The target is Cmr5 from a Candidatus Fraserbacteria bacterium, a subunit of the type III-B CRISPR complex. The site is a mostly helical surface where aliphatic and aromatic side chains lie among polar and charged ones.

Target sequence: MAKTQLPNLDRLAAKTAQEIVSQHSGNAKELENWVTKALGVLQENGVYACLLYLYAQSENYTKTIRDELLKMLDDEMLKSLRIGLDSDLNSWEKVSNQLLEERKLFDDLDKLFLVKELFEQTLIYARYGAKAAKVGSEGTQE

The binder is a nanobody, numbered sequentially along its chain rather than by an antibody scheme.

Starting sequence: QVQLVESGGGLVQVGGSLRLSCVVSGSVSSNNVIGWYRQAPGKRREMVADILTSGSAAYAGSVKGRFTISRDNAKKTSYLQMNNVKPEDTGVYYCRLFESRNYWGQGTQVTVSS

Computed backbone of the complex, before any changes:
């Protein structure tokens, strides 16, 4: 992946990270923790493992993270890649089938690398965004 | 000391059925994924199916509609029901447990004969 493509995707990652932080309904410290865990899985095991991890949890935090990451794939900036989902995001069965078979994301190494970089940058930004939201909550400290 | 033990492999005729089992022992997080993978001689290990603690499952396209993954969380056991087997289903089938770390079983051989 050429470094010159990252500036365009950087804005998308930042926008998606803002959505993760603004859409969560809970404790910013817990959001930071879940984002950090998801980032670790992504970095060590890749995109499919990251989604598996997020879907395996019974948490509103991980639901917010996974849903925003998947919605990002349908952004206008990425339309030509045809990797966006139109399935029920609550159904791992439908989501996994669409990614594996209909979009063949894991059969296209260029697209897979791009999605990994995009998810990674988004999670990094969301971690910092959750950290900033924690500080902005006056009188709320852990 | 998480251990995974596969069983149920063997010889099966084309079009037949076979049921594999994977028993997990040791202490693991309640939020995990059990998966089945297979490796034919000279080929890379490939995903067959995985199943979340919730019961939600994903399948490789080559087995969808023929194989069914299930799990019994109380018994810490996963089952892979293989129906209408084909020669290309021949290989060593491995059980995988994923919670953030990966644990693998030793594998069980499945051979499909004509």
């Amino acid at each position: 992946m050429a470094k010159t493509q990252l500036p365009n995707l950087d804005r998308l990652a930042a926008k998606t990270a803002q959505e993760i932080v603004s859409q969560h309904s809970g404790n910013a410290k817990e959001l930071e923790n879940w984002v950090t865990k998801a980032l670790g899985v992504l970095q060590e095991n890749g995109v499919y493992a990251c989604l598996l991890y997020l879907y395996a949890q019974s948490e509103n935090y991980t639901k917010t993270i996974r849903d925003e990451l998947l919605k990002m794939l349908d952004d206008e900036m990425l339309k030509s890649l045809r990797i966006g989902l139109d399935s029920d995001l609550n159904s791992w069965e439908k989501v996994s089938n669409q990614l594996l078979e209909e979009r063949k994301l894991f059969d296209d190494l260029d697209k897979l690398f791009l999605v990994k970089e995009l998810f990674e940058q988004t999670l990094i930004y969301a971690r910092y965004g959750a950290k900033a939201a924690k500080v902005g909550s006056e009188g709320t400290q852990e | 000391q998480v251990q995974l033990v596969e069983s149920g492999g063997g010889l099966v005729q084309v079009g037949g059925s076979l049921r594999l089992s994977c028993v997990v022992s040791g202490s693991v997080s309640s939020n995990n994924v059990i998966g089945w993978y297979r490796q034919a001689p000279g080929k890379r290990r490939e995903m067959v199916a995985d199943i979340l603690t919730s019961g939600s499952a994903a399948y490789a396209g080559s087995v969808k509609g023929r194989f069914t993954i299930s799990r019994d969380n109380a018994k810490k056991t996963s089952y892979l029901q293989m129906n209408n087997v084909k020669p290309e289903d021949t290989g060593v089938y491995y059980c995988r447990l994923f919670e953030s770390r990966n644990y693998w079983g030793q594998g069980t051989q499945v051979t499909v004969s004509s």

All structures and binding outcomes here are computed, and none comes from experiment. Each variant is built on and compared with the reference, the best design so far.

## Variant 1: CDR3 positions 98 and 102

With Phe98Leu and Asn102Leu, the nanobody is predicted to bind better, and this becomes the reference. Leu98 keeps the phenylalanine's contacts with target Ala49, Leu52 and Tyr53 but gives up Val41. Leu102 rests against target Asn45, replacing a hydrogen bond, and binder Asp50 gains packing on target Tyr48. Leucine may fit the hydrophobic patch more easily than a rigid ring, though either mutation could account for the gain.

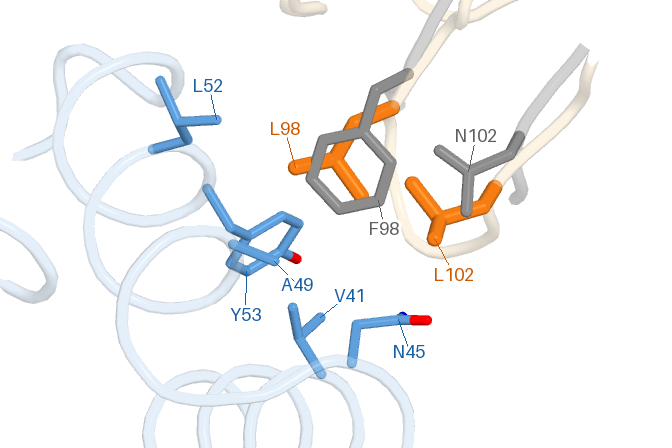
Phe98Leu and Asn102Leu beside target Val41, Asn45, Ala49, Leu52 and Tyr53, with old side chains gray, new ones orange and target residues blue. In every panel, a dashed line is a polar contact in that particular model; the text goes by what most predictions agree on, which may be fewer bonds.

## Variant 2: positions 50 and 100

Asp50Phe with Ser100Asn is predicted to bind far worse, and no reliable pose emerges. In the reference, Asp50 in CDR2 hydrogen-bonds to target Tyr48 and packs against it and target Leu52, while Ser100 in CDR3 only grazes target Val41 and Tyr53. Phenylalanine cannot make that hydrogen bond, which makes it the likelier cause.

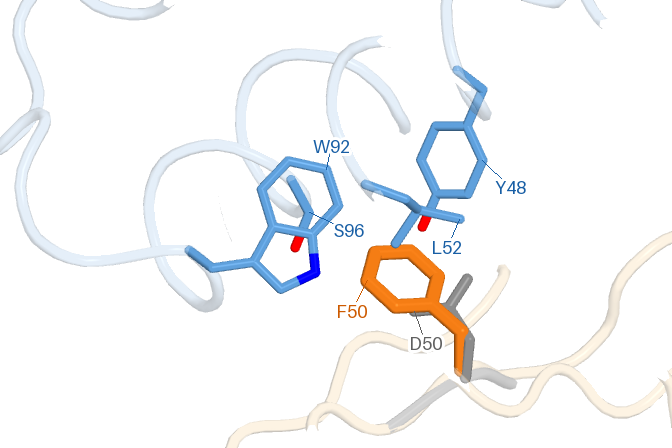
Asp50Phe laid onto the reference pose, near target Tyr48, Leu52, Trp92 and Ser96.

## Variant 3: all three CDRs

Asn31Ile, Asp50Met, Leu52Trp and Ser100Gly together give much worse predicted binding. The model cannot place this variant with confidence. It removes the Asp50 carboxylate and puts a bulky indole where binder Leu52 nestles against target Tyr55, Ala56 and Trp92. Lost hydrogen bonding and crowding are both plausible, but the four mutations cannot be separated.

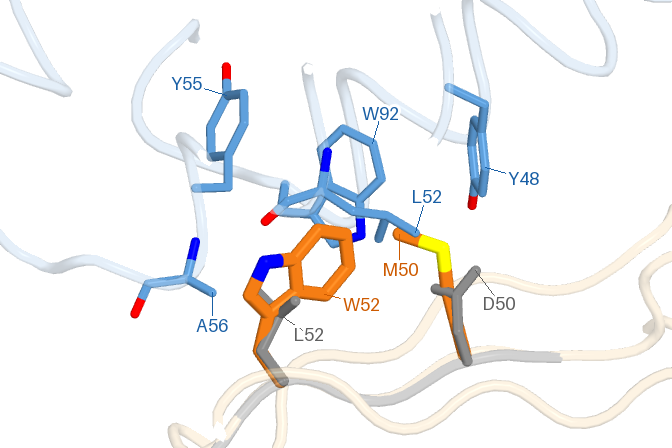
Leu52Trp and Asp50Met overlaid on the reference pose, with target Tyr48, Leu52, Tyr55, Ala56 and Trp92.

## Variant 4: CDR3 position 100

Ser100Leu alone is predicted to bind far worse. The serine makes only glancing contact with target Val41 and Tyr53, and with leucine the binding mode becomes uncertain. Those neighbors would seem to suit a hydrophobic side chain, so the contacts do not explain the loss.

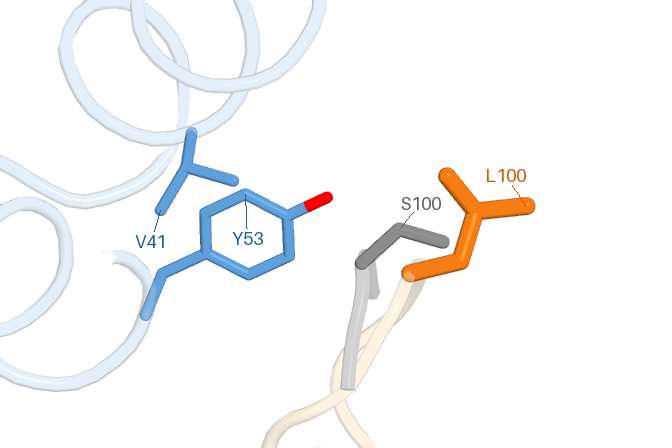
Ser100Leu placed on the reference pose beside target Val41 and Tyr53.

## Variant 5: positions 52 and 100

Predicted binding is much worse for Leu52Gly with Ser100Ala, which has no dependable pose. Glycine removes the side chain that covers target Tyr55, Ala56 and Trp92, and it also makes CDR2 more flexible. That probably matters more than losing the Ser100 hydroxyl, although neither mutation is tested alone.

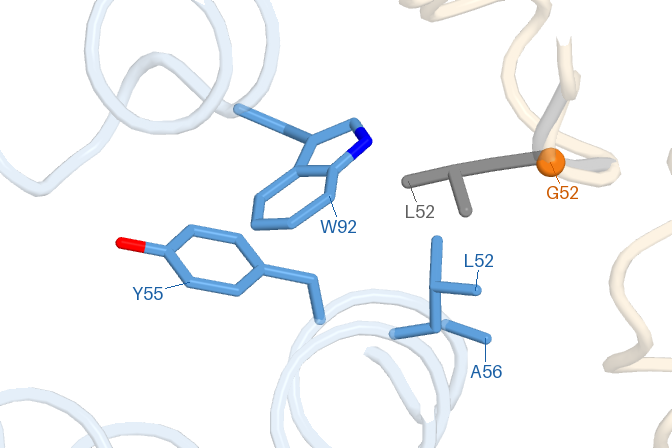
Leu52Gly on the reference pose, facing target Leu52, Tyr55, Ala56 and Trp92.

## Variant 6: CDR1 position 31

The single mutation Asn31His is predicted to bind far worse. Asn31 lies against Gln57 in a target loop, and the histidine variant finds no convincing placement. A ring may fit there less well than a small amide, but one contact hardly explains so large a drop.

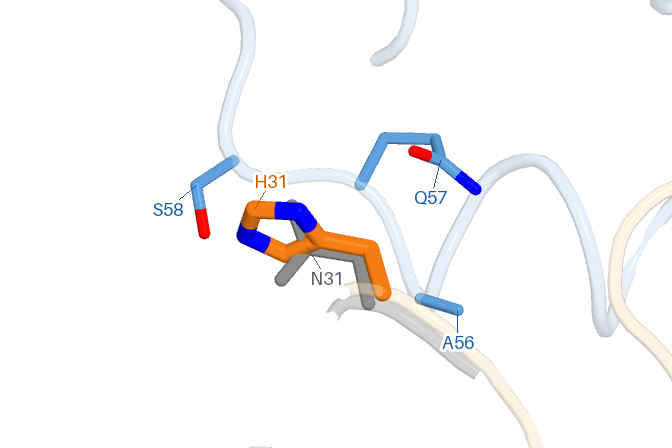
Asn31His next to target Ala56, Gln57 and Ser58.

## Variant 7: CDR2 and CDR3

Ser54Asn, Ala57Arg, Glu99Asp and Ser100Leu are together predicted to bind better, and all four carry forward into the reference. Leu100 now packs against target Lys37 and Tyr53, whose carbon chain and ring offer nonpolar surface. Where Ala57 only brushed target Glu93 and Ser96, Arg57 makes a backbone hydrogen bond with Glu93. Asn54 and Asp99 have no consistent target contact, and Asp50 loses its packing on target Tyr48.

Since Ser100Leu alone was strongly unfavorable, its effect evidently depends on the accompanying mutations. Which of them matters is unresolved.

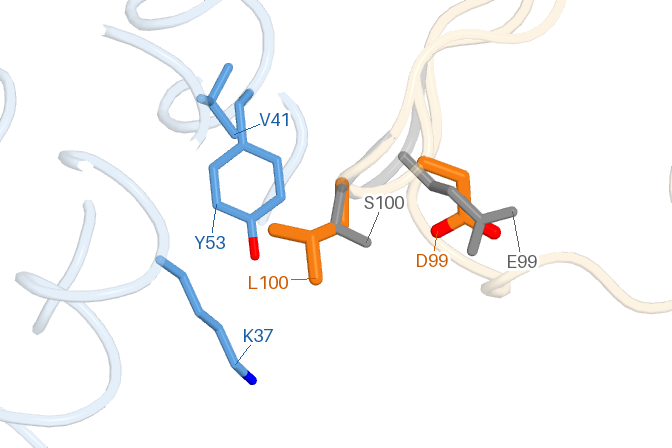
Ser100Leu and Glu99Asp with target Lys37, Val41 and Tyr53.

## Variant 8: positions 52, 57, 58 and 98

Combining Leu52Met, Arg57Pro, Ala58Phe and Leu98Trp makes predicted binding far worse and leaves the pose unresolved. Proline constrains the backbone where Arg57 bonds to target Glu93. Large rings replace Ala58, which sits against target Trp92, and Leu98, which sits against target Ala49, Leu52 and Tyr53. Any of these could disturb the fit.

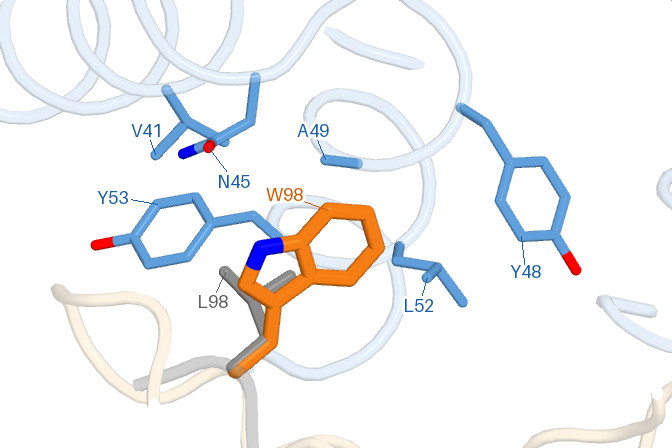
Leu98Trp superimposed on the reference pose, among target Val41, Asn45, Tyr48, Ala49, Leu52 and Tyr53.

## Variant 9: CDR2 position 52

Leu52Val is predicted to bind far worse, with no trustworthy pose. Valine is still hydrophobic, but it is shorter and branches next to the backbone. It probably cannot reach across target Tyr55, Ala56 and Trp92 as leucine does.

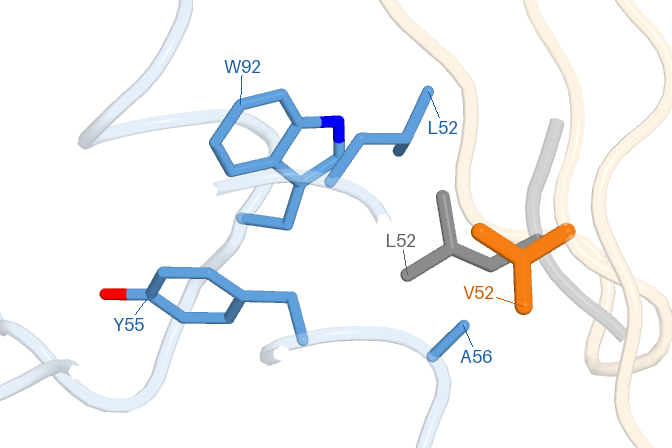
Leu52Val opposite target Leu52, Tyr55, Ala56 and Trp92.

## Variant 10: CDR2 position 52 again

Leu52Met is predicted to bind about as well as the reference, which stays unchanged. Methionine keeps the contacts with target Tyr55, Ala56 and Trp92 and also reaches the target's own Leu52, while Asp50 regains packing on target Tyr48. The comparison with valine suggests that this position needs sufficient reach, though the extra contact brings no clear benefit.

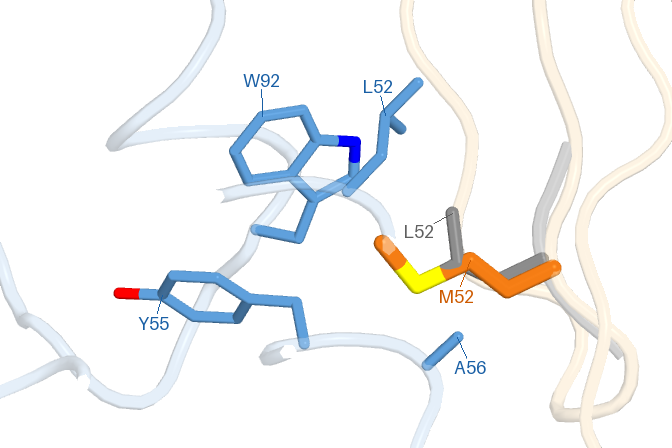
Leu52Met with target Leu52, Tyr55, Ala56 and Trp92.

## Variant 11: CDR2 positions 55 to 58

The nanobody is predicted to bind much worse with Gly55Lys, Ser56Arg, Arg57Tyr and Ala58Ile. No well-defined complex results. In the reference, Ser56 and Ala58 both lie against target Trp92, and Gly55 skims Glu93. Enlarging all three small residues may hold CDR2 off the target, but no single mutation is isolated.

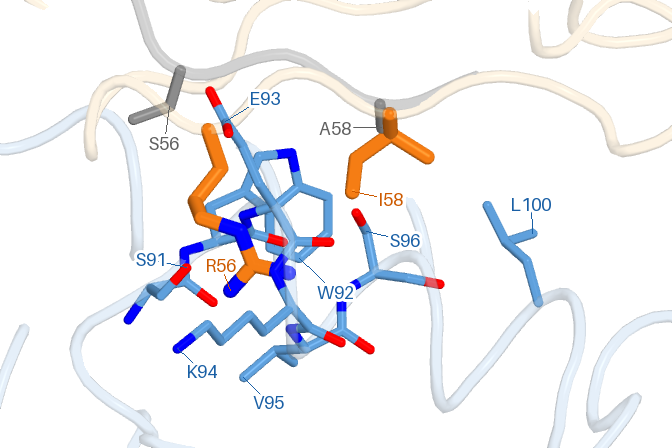
Ser56Arg and Ala58Ile laid onto the reference pose, around target Trp92, Glu93, Val95, Ser96 and Leu100.

## Variant 12: positions 56 and 98

Ser56Lys with Leu98Trp is predicted to bind far worse, and its placement is unreliable. A long, charged chain replaces the serine against target Trp92, and an indole replaces the leucine against target Ala49, Leu52 and Tyr53. As in variants 8 and 11, crowding is a reasonable guess, and it could arise at either position.

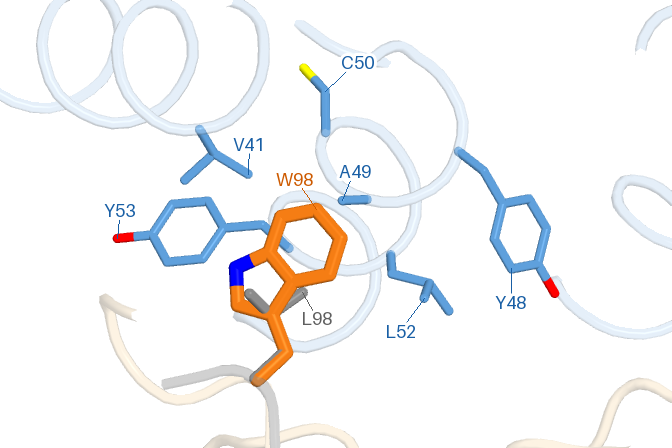
Leu98Trp set on the reference pose, near target Val41, Tyr48, Ala49, Cys50, Leu52 and Tyr53.

## Variant 13: CDR2 position 50

On its own, Asp50Tyr makes predicted binding far worse and yields no credible pose. The aspartate hydrogen-bonds to target Tyr48 and touches target Leu52. Tyrosine can also form hydrogen bonds, but its hydroxyl sits at the far end of a ring. The position seems to need a short acceptor, which also fits the phenylalanine and methionine results.

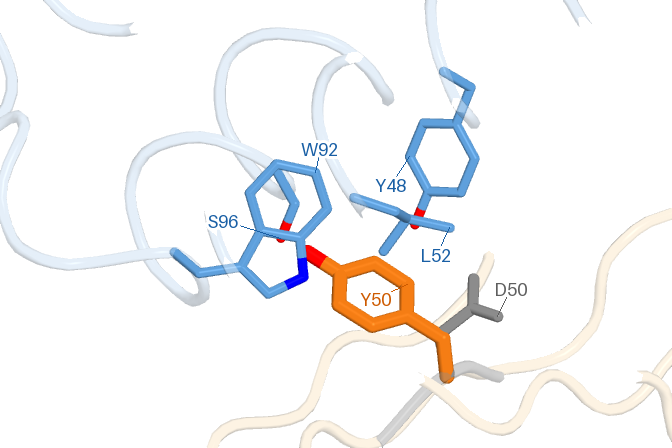
Asp50Tyr overlaid on the reference pose, with target Tyr48, Leu52, Trp92 and Ser96.

## Variant 14: positions 32, 50, 98 and 100

For Asn32Val, Asp50Met, Leu98Phe and Leu100Asp together, predicted binding is much worse. The pose is too uncertain to show new contacts. Methionine gives up the hydrogen bond to target Tyr48, and aspartate puts a charge where Leu100 packs on target Lys37 and Tyr53. Phe98 is compatible with the starting pose and Asn32 scarcely meets target Ala56, so those mutations are weaker suspects.

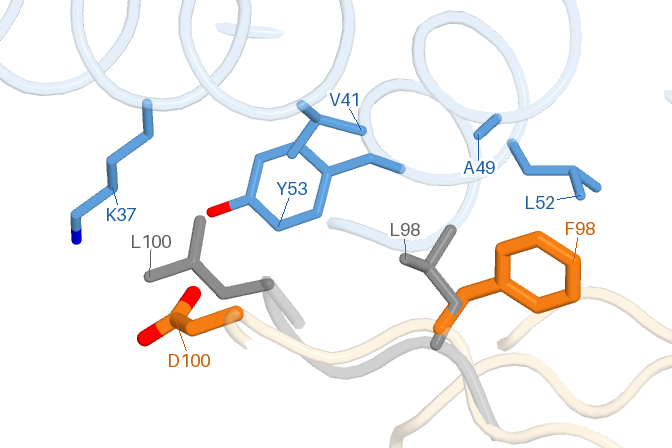
Leu98Phe and Leu100Asp on the reference pose, beside target Lys37, Val41, Ala49, Leu52 and Tyr53.

## Variant 15: positions 57 and 100

Arg57Ala with Leu100Gly is predicted to bind far worse. The complex is still well enough defined to read: Ala57 keeps the backbone hydrogen bond with target Glu93, and Asp50 gains packing on target Tyr48. Gly100, however, loses the leucine's packing on target Lys37 and Tyr53 and only grazes Val41 and Tyr53. That is the likeliest cause, though removing the arginine side chain may contribute.

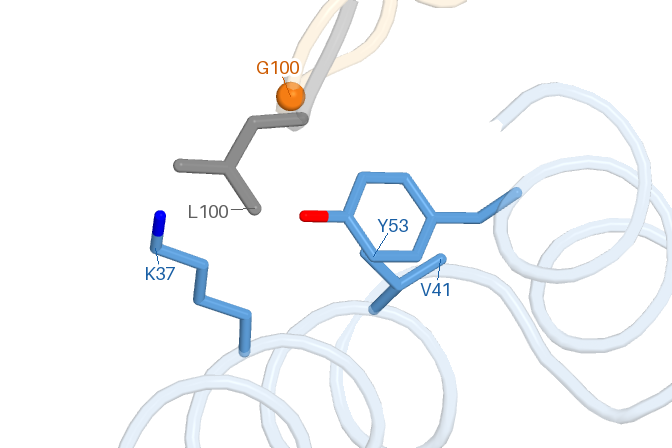
Leu100Gly with target Lys37, Val41 and Tyr53.

## Variant 16: positions 33, 56, 100 and 102

Val33Ile, Ser56Thr, Leu100Trp and Leu102Val give far worse predicted binding, without a settled pose. All four alter packing residues: Val33 against target Leu52, Ser56 against Trp92, Leu100 against Lys37 and Tyr53, and Leu102 against Asn45. Tryptophan is the largest change in size, but the three subtler changes of shape could also add up.

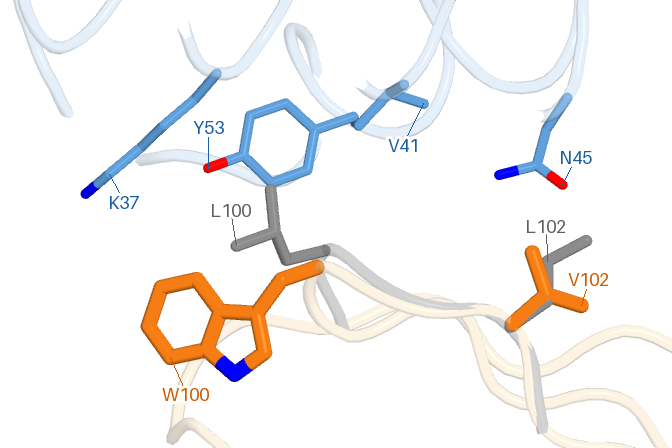
Leu100Trp and Leu102Val placed on the reference pose, near target Lys37, Val41, Asn45 and Tyr53.

## Variant 17: positions 57 and 96

Arg57Lys with Arg96Gly leaves predicted binding essentially unchanged, so neither is kept. Lys57 loses the backbone hydrogen bond and only brushes target Trp92 and Glu93, while position 96 in CDR3 loses a faint contact with target Leu52. Asp50 gains packing on target Tyr48 and a hydrogen bond to Trp92. Either the arginines contribute little or these gains offset their loss.

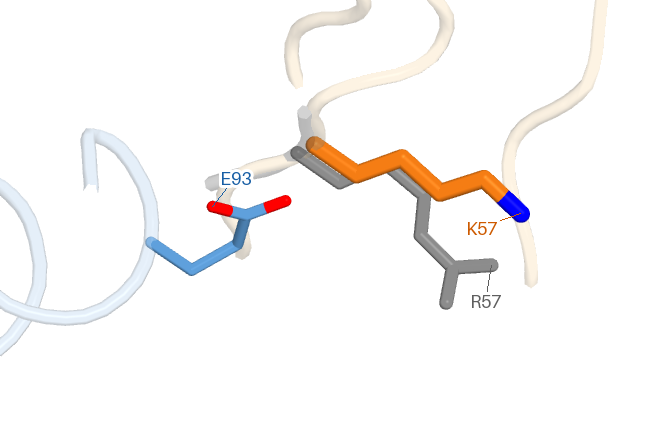
Arg57Lys beside target Glu93.

## Variant 18: CDR2 position 57

With Arg57Trp alone, the nanobody is predicted to bind better, and this becomes the reference. Tryptophan packs against target Glu93 in place of the backbone hydrogen bond. Its broad ring may cover the glutamate's carbon chain, which would make surface contact more useful here than a complementary charge. Asp50 also regains packing on target Tyr48, but that contact appears with better, unchanged and worse outcomes alike.

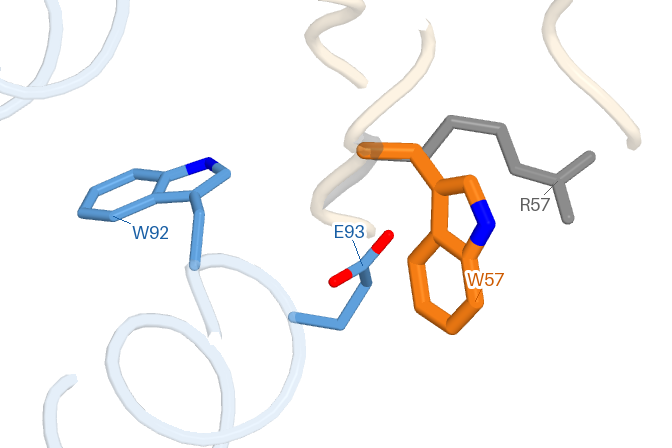
Arg57Trp with target Trp92 and Glu93.

## The resulting design

Variant 18 is the best design overall. It has a confidently modelled interface and is predicted to bind far better than the start, from which it differs by Ser54Asn, Ala57Trp, Phe98Leu, Glu99Asp, Ser100Leu and Asn102Leu.

Final sequence: QVQLVESGGGLVQVGGSLRLSCVVSGSVSSNNVIGWYRQAPGKRREMVADILTNGSWAYAGSVKGRFTISRDNAKKTSYLQMNNVKPEDTGVYYCRLLDLRLYWGQGTQVTVSS

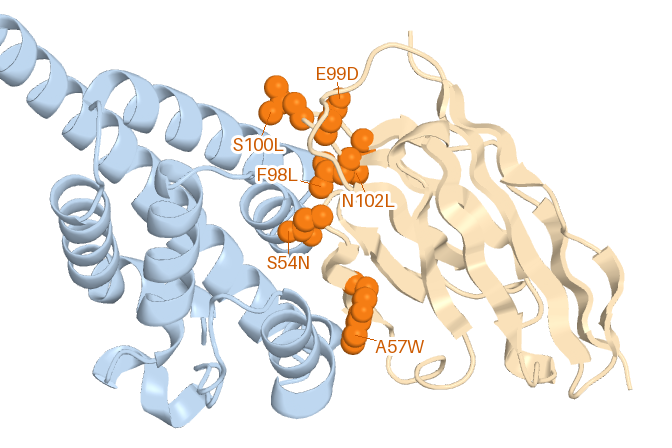
The whole final complex, with the target pale blue, the binder pale orange and side chains that differ from the start as orange spheres.

The predictions favor a hydrophobic interface built around a short polar anchor, binder Asp50 bonded to target Tyr48. In CDR2, they favor leucine or methionine at 52 against target Tyr55, Ala56 and Trp92, small residues at 56 and 58 against Trp92, and tryptophan at 57 against Glu93.

In CDR3, the favored set is Leu98 on target Ala49, Leu52 and Tyr53, Leu102 on Asn45, and Leu100 on Lys37 and Tyr53, the last only alongside the other mutations of variant 7. Val33 in CDR1 covers target Leu52. From the framework, Met47 packs on target Tyr48, Lys64 hydrogen-bonds to Asn97, and Gly61 makes a backbone hydrogen bond with Glu101.

The clearest things to avoid, each predicted to weaken binding on its own, are tyrosine at binder position 50, valine at 52 and histidine at 31. The predictions also disfavor larger residues at 56 and 58, tryptophan at 98, and glycine, aspartate or tryptophan at 100, although that evidence comes only from combined mutations.